Scientist: The target is a Myxococcales VapC family toxin from a type II toxin-antitoxin system.

Target sequence: MRLLLDTCALLWFVDDADQLSATARQQLADGDNEVFVSVASYWEIVIKYHKGRLELPCEPDEWFSAAVAEDALLDVEAPDITALHRLGSPGEHKDPFDRLLIATASRLDLAIVTSDVRFAPYGVKVVW

Starting minibinder: RRRRRITREELRELVVEIGEQMEEQYVELKKRRPDYKDNPELEEWLEILEEFIEDFLEFLRILQ

Folding the sequences together gives this model.
């Protein structure tokens, strides 16, 4: 299965946090699965860290490069933000980073690993 | 398994390149804005995206 971590799931995965569901943990540990991370999550982390809204044990670029090092693939293509209006956005989910992740998942046919139920209305497969 | 890693320098270069591509896409989306005038959800999305782009551009200035 091809999986895209949302930003919170990425943070919890790296931290081995209890907030990561048993299903998500099992799917991410499965060697038959490909795990993807988006640059959108890197941007979210950097901006929040710089604004003092996210604590990390090191600089964001060091943290993120280490986090994606062994078993994750970084999606290097910019999300197609011009296509987001065609998804029929319900308006309940206003986070631009989450919408960029949805666009990436739709483009690459990825399932999103997220605890946020608001992803499902966009028609992307959710794993939690 | 795979030994492919992204270096910190490669990550910075990629983030800048993607940010420039997203800014270009945002400019194109604004040109289409008259086609979306009767869609308040899209108008709200454009405002959110504009704020996101402004935050990203400020971040790039700080990195330099």
């Amino acid at each position: 299965m091809r999986l895209l971590l949302d930003t919170c799931a990425l943070l919890w995965f790296v931290d081995d946090a209890d907030q990561l569901s048993a299903t998500a943990r099992q799917q991410l540990a499965d060697g038959d699965n490909e795990v993807f991370v988006s640059v959108a999550s890197y941007w979210e982390i950097v901006i929040k860290y710089h604004k003092g809204r996210l604590e990390l044990p090191c600089e964001p670029d060091e943290w993120f490069s280490a986090a994606v090092a062994e078993d994750a693939l970084l999606d290097v293509e910019a999300p197609d933000i011009t296509a987001l209006h065609r998804l029929g956005s319900p308006g309940e989910h206003k986070d631009p980073f989450d919408r960029l992740l949805i666009a990436t998942a739709s483009r690459l046919d990825l399932a999103i690993v997220t605890s946020d139920v608001r992803f499902a209305p966009y028609g992307v497969k959710v794993v939690w | 398994r795979r030994r492919r890693r992204i270096t910190r320098e490669e990550l910075r270069e990629l983030v800048v390149e993607i940010g420039e591509q997203m800014e270009e896409q945002y400019v194109e989306l604004k040109k289409r804005r008259p086609d979306y005038k009767d869609n308040p959800e899209l108008e709200e999305w454009l405002e959110i995206l504009e704020e996101f782009i402004e935050d990203f551009l400020e971040f790039l200035r700080i990195l330099q």

How does the binder sit?

Colleague: Every structure and binding outcome here is computed, with nothing measured in an assay. The binder lays two helices against the target. In the first, L11, V15, I18 and M22 run along the target's Y42, V39, W43 and I81, while R8 and R12 form salt bridges with its D61. In the second, W45 meets the target's L84 and R99, and F52 its W43, P96, F97 and L100.

Scientist: Is I18T, in the first helix, affinity-enhancing, affinity-reducing or neutral?

Colleague: Neutral, by prediction. Threonine keeps isoleucine's contacts with the target's V39 and A78 and adds W43 and P79. Both side chains are beta-branched, which may explain the tolerance. The starting design stays.

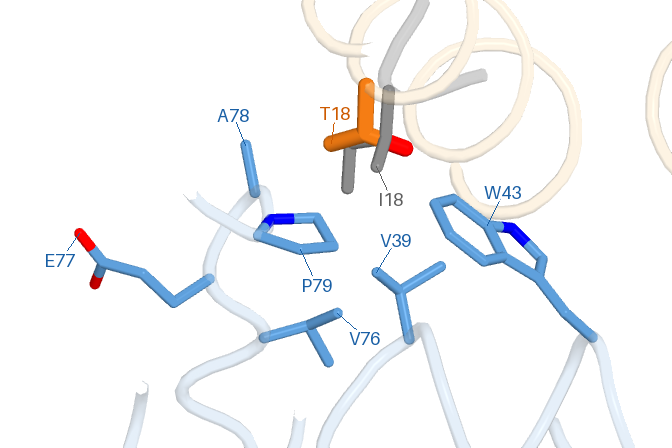
I18T beside the target's V39, W43, A78 and P79, with the old side chain gray, the new one orange and target residues blue. In every panel, a dashed line is a polar contact in that particular model; the discussion ignores those that don't recur across predictions.

Scientist: How does a mutant with I6P, W45V and F52L bind by comparison?

Colleague: More tightly, as modelled, so it becomes the best design so far. In the opening loop, P6 gains a backbone hydrogen bond to the target's S65. In the second helix, V45 trades the target's L84 and R99 for H85, and L52 keeps P96 and L100. The binder's E44 and I48 now reach that R99. Smaller side chains may let the helix settle closer, but no replacement can be credited alone.

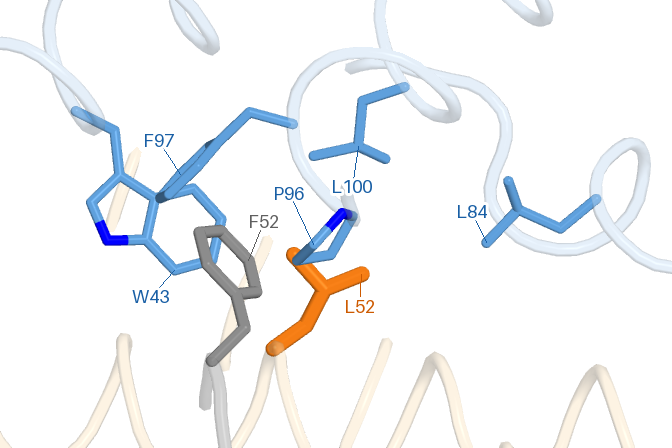
F52L among the target's W43, L84, P96, F97 and L100.

Scientist: What does L29W, in the first helix, do for recognition?

Colleague: Predicted recognition is essentially the same. Leucine has no lasting contact, while tryptophan reaches the target's H85. That extra touch seems to add little, and leucine stays.

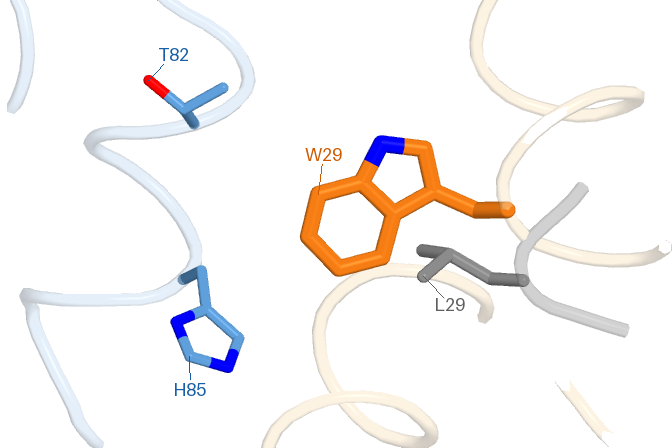
L29W near the target's T82 and H85.

Scientist: How does Q21W with L49I fare against the best design so far?

Colleague: Far worse in the prediction, which cannot place the mutant reliably. Q21, in the first helix, has no regular partner, while L49, in the second, rests on the target's I81. Tryptophan's bulk or isoleucine's branching could disturb the fit, but their effects cannot be separated.

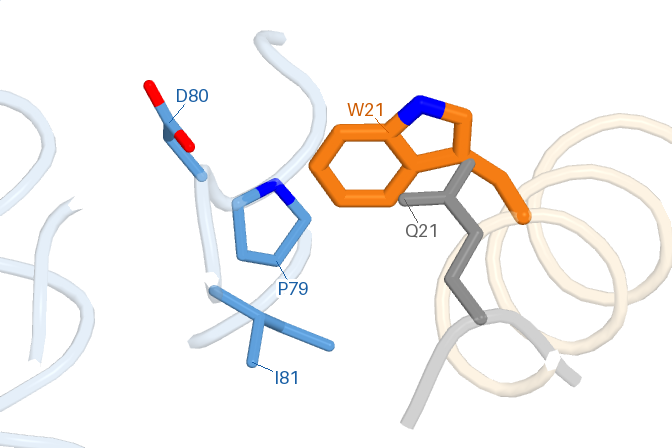
Q21W near the target's P79, D80 and I81.

Scientist: Suppose someone swaps in V15W and F56K. Is that an upgrade?

Colleague: No, a large predicted downgrade, with no dependable binding pose. V15 in the first helix lies against the target's Y42 and W43, and F56 in the second also meets W43. Tryptophan may crowd this aromatic patch, and lysine brings charge to it.

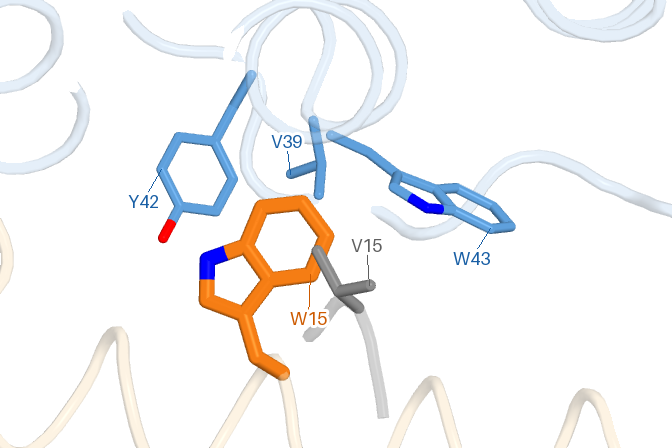
V15W by the target's V39, Y42 and W43, with the mutant laid onto the earlier design's pose.

Scientist: Is the binder improved by R2N?

Colleague: It appears not; predicted binding is about unchanged. Neither arginine nor asparagine at this position in the opening loop holds a contact with the target, so R2 is kept.

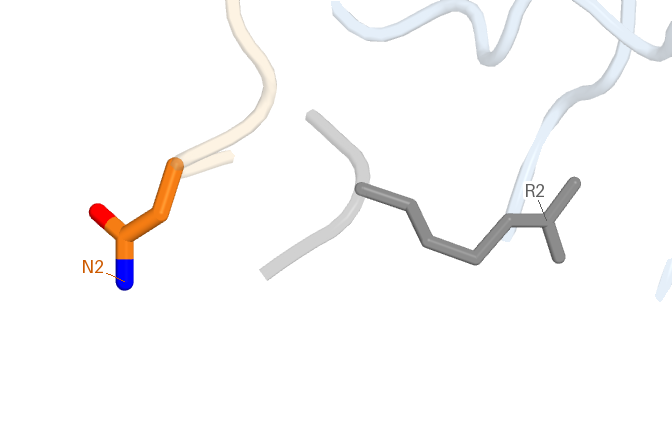
R2N, with the old binder laid onto the new pose and no target residue close enough to draw.

Scientist: How would you classify L11F with V15M, both in the first helix?

Colleague: As affinity-reducing in the model. F11 keeps leucine's contacts with the target's Y42 and F64 and adds D61, S65 and L74. M15 keeps Y42 but exchanges W43 for V39. The binder shifts, and its L14 leaves the target's V39. The larger side chains may be pushing it out of a better fit.

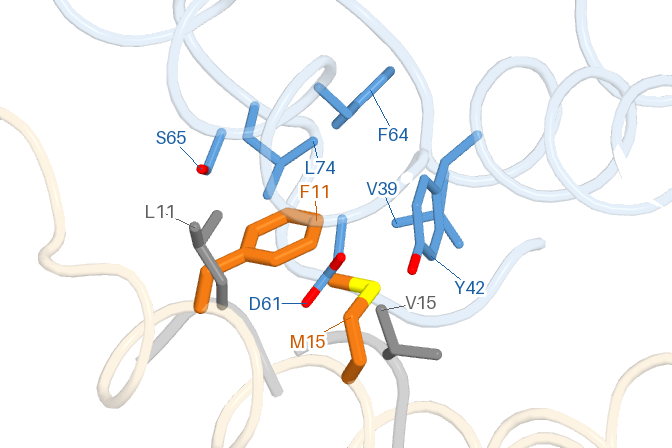
L11F and V15M among the target's V39, Y42, D61, F64, S65 and L74, with the old binder laid onto the new pose.

Scientist: Describe how the mutant with E44F and L52N binds.

Colleague: Far more weakly than the best design so far, by prediction, and its position is uncertain. Both replacements lie in the second helix. Phenylalanine cannot make E44's hydrogen bond to the target's S89 or salt bridge with R99. Asparagine puts a polar amide where L52 covers the target's nonpolar P96 and L100. Either could be costly.

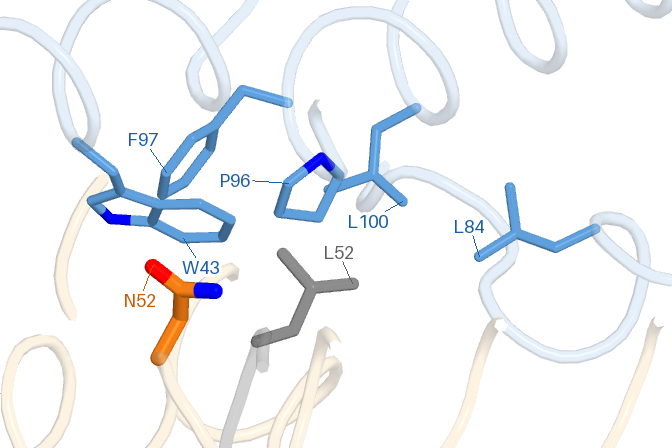
L52N among the target's W43, L84, P96, F97 and L100.

Scientist: How do E41L and E51P, in the second helix, affect recognition?

Colleague: Recognition is predicted to suffer. Position 41 only grazes the target's H85 with either side chain. P51 loses glutamate's contact with the target's P96, and the binder's E44 loses its salt bridge. Proline lacks the backbone NH that a helix needs, so distortion is plausible, though the replacements come as a pair.

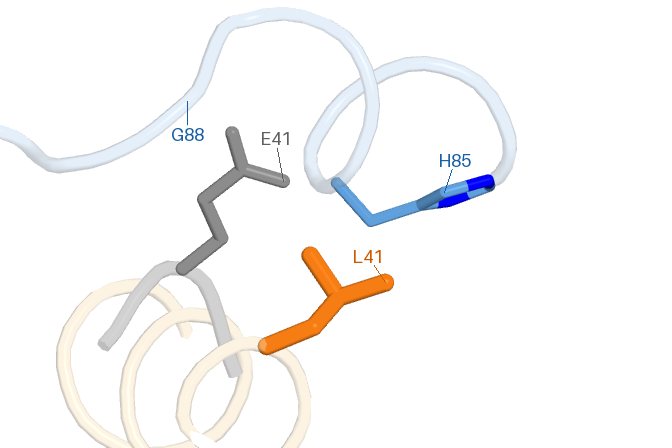
E41L near the target's H85 and G88.

Scientist: How does E44A fare by itself?

Colleague: About equally in the model, so E44 stays. Alanine gives up the links to the target's S89 and R99, which therefore look dispensable. That points toward L52N in the earlier pair, although phenylalanine at 44 could cause trouble of its own.

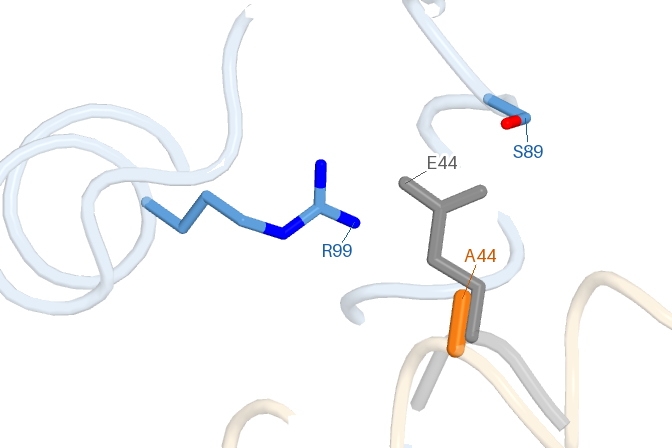
E44A beside the target's S89 and R99.

Scientist: Would V15F with E58K be an upgrade?

Colleague: No, a large computed downgrade, and no convincing complex emerges. Phenylalanine enlarges the side chain facing the target's Y42 and W43. Lysine reverses the charge at E58, which lies in the second helix against the target's I47. Every mutant enlarging V15 has done worse, suggesting limited room, but each carries another replacement.

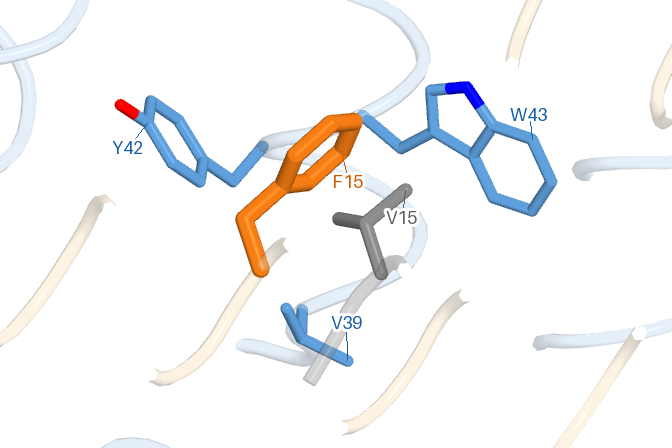
V15F by the target's V39, Y42 and W43.

Scientist: Does M22A, in the first helix, improve the binder?

Colleague: It appears so, by a large predicted margin, and this is now the best design so far. Methionine lies on the target's W43, whereas alanine just brushes I81. The binder's I18 moves from the target's V39 onto W43, and its E47 gains a salt bridge with the target's K94. I infer that methionine crowds the interface and alanine lets its neighbours fit.

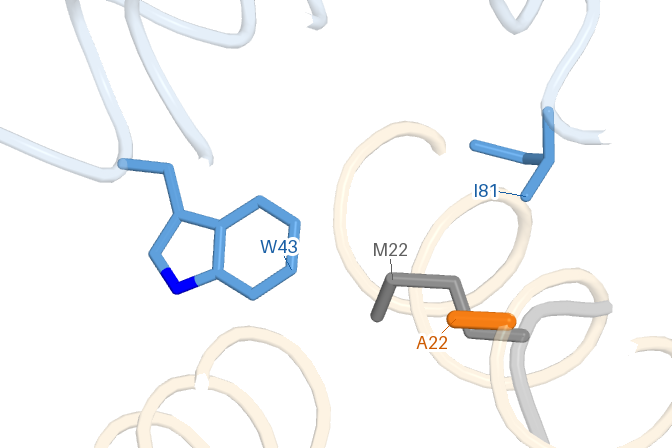
M22A beside the target's W43 and I81.

Scientist: How would you classify R3G, Q25E and E44D together?

Colleague: As neutral in the prediction, so none is carried forward. In the opening loop, glycine loses arginine's contact with the target's L73. In the first helix, E25 leaves the target's T82 for I81 and hydrogen bonds to H85. The shorter D44 keeps the hydrogen bond to the target's S89. Gains and losses may cancel, or all may be small.

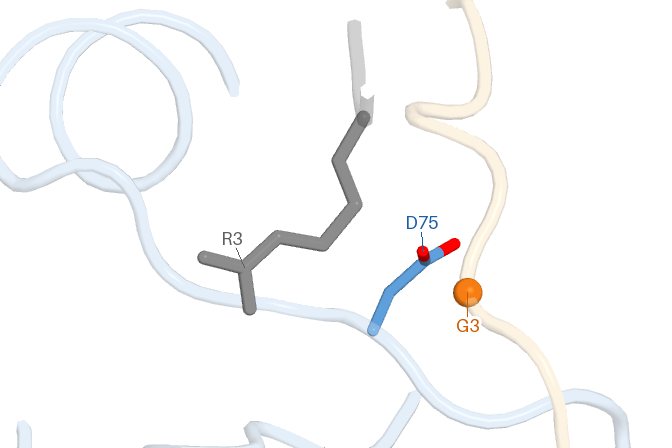
R3G near the target's D75, with the old binder laid onto the new pose.

Scientist: How does Q25E with I48T bind compared with the best design so far?

Colleague: More tightly, as computed, so both are carried forward. E25 again hydrogen bonds to the target's H85. In the second helix, T48 keeps isoleucine's contacts with the target's P96 and R99, adds L84 and hydrogen bonds to R99. Threonine's methyl and hydroxyl suit this mixed surface. Q25E's earlier neutral mutant hints that T48 matters, but neither replacement appears alone.

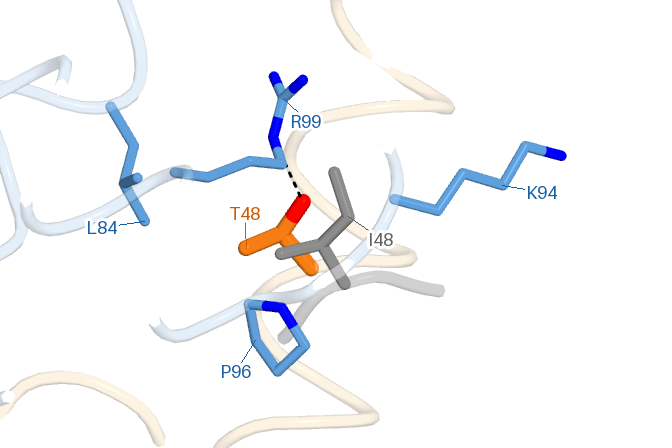
I48T among the target's L84, K94, P96 and R99.

Scientist: What do G19P and E58A do for recognition?

Colleague: Predicted recognition suffers greatly, leaving no trustworthy pose. G19 lies within the first helix, just skimming the target's W43, and proline could kink that helix. Alanine shortens the side chain that meets the target's I47. Both mutants altering E58 lose the pose, yet each has another plausible cause.

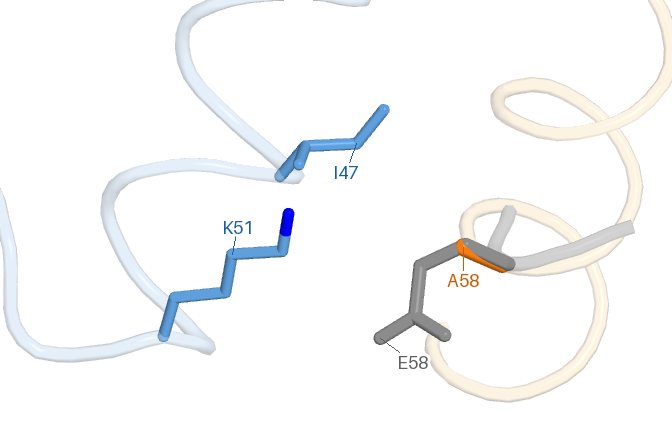
E58A near the target's I47 and K51.

Scientist: How does the mutant with E41Q, D55I and F56K, all in the second helix, fare?

Colleague: Worse, in the model. Q41 trades contact with the target's G88 for a hydrogen bond to the L87 backbone. I55 keeps the target's W43 and F97 and adds I47, but loses a backbone hydrogen bond to W43. K56 still touches W43, though without phenylalanine's ring. Those losses may outweigh the gains. A pose survives with F56K here, which casts more suspicion on V15W in their earlier pairing.

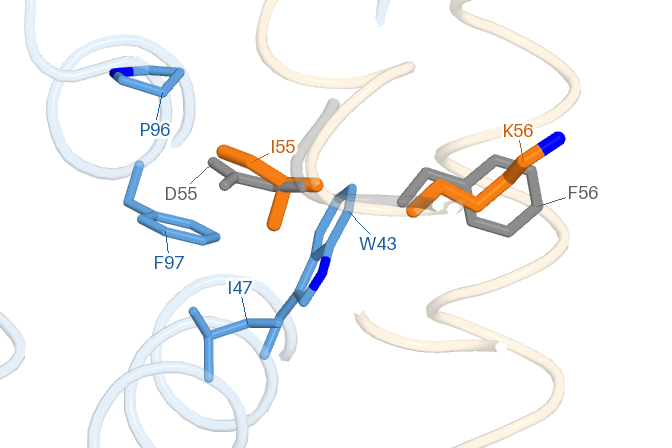
D55I and F56K by the target's W43, I47, P96 and F97.

Scientist: Which design is best overall?

Colleague: The one carrying I6P, M22A, Q25E, W45V, I48T and F52L. It is predicted to bind far better than the start, with a confidently modelled interface.

Final sequence: RRRRRPTREELRELVVEIGEQAEEEYVELKKRRPDYKDNPELEEVLETLEELIEDFLEFLRILQ

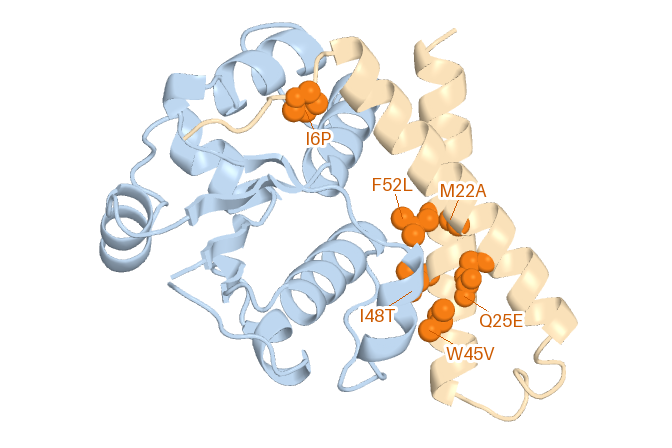
The final complex, with the target pale blue, the binder pale orange and side chains that differ from the start as orange spheres.

Scientist: What does this target want from a binder?

Colleague: The predictions favor a close, uncrowded fit around the target's Y42 and W43, covered by the binder's L11, V15, I18, L52, F56 and F59. The clearest evidence is for a small side chain at binder position 22. They also favor a compact valine at 15 and a nonpolar residue at 52, facing the target's P96 and L100. Among polar contacts, they favor E25 and T48 together, hydrogen bonding to the target's H85 and R99, while R2 and E44 seem replaceable.

They disfavor extra bulk at 11, 15 and 21, a polar side chain at 52, lysine at 56, replacing E58, and prolines inside the helices, although those warnings all come from combined replacements.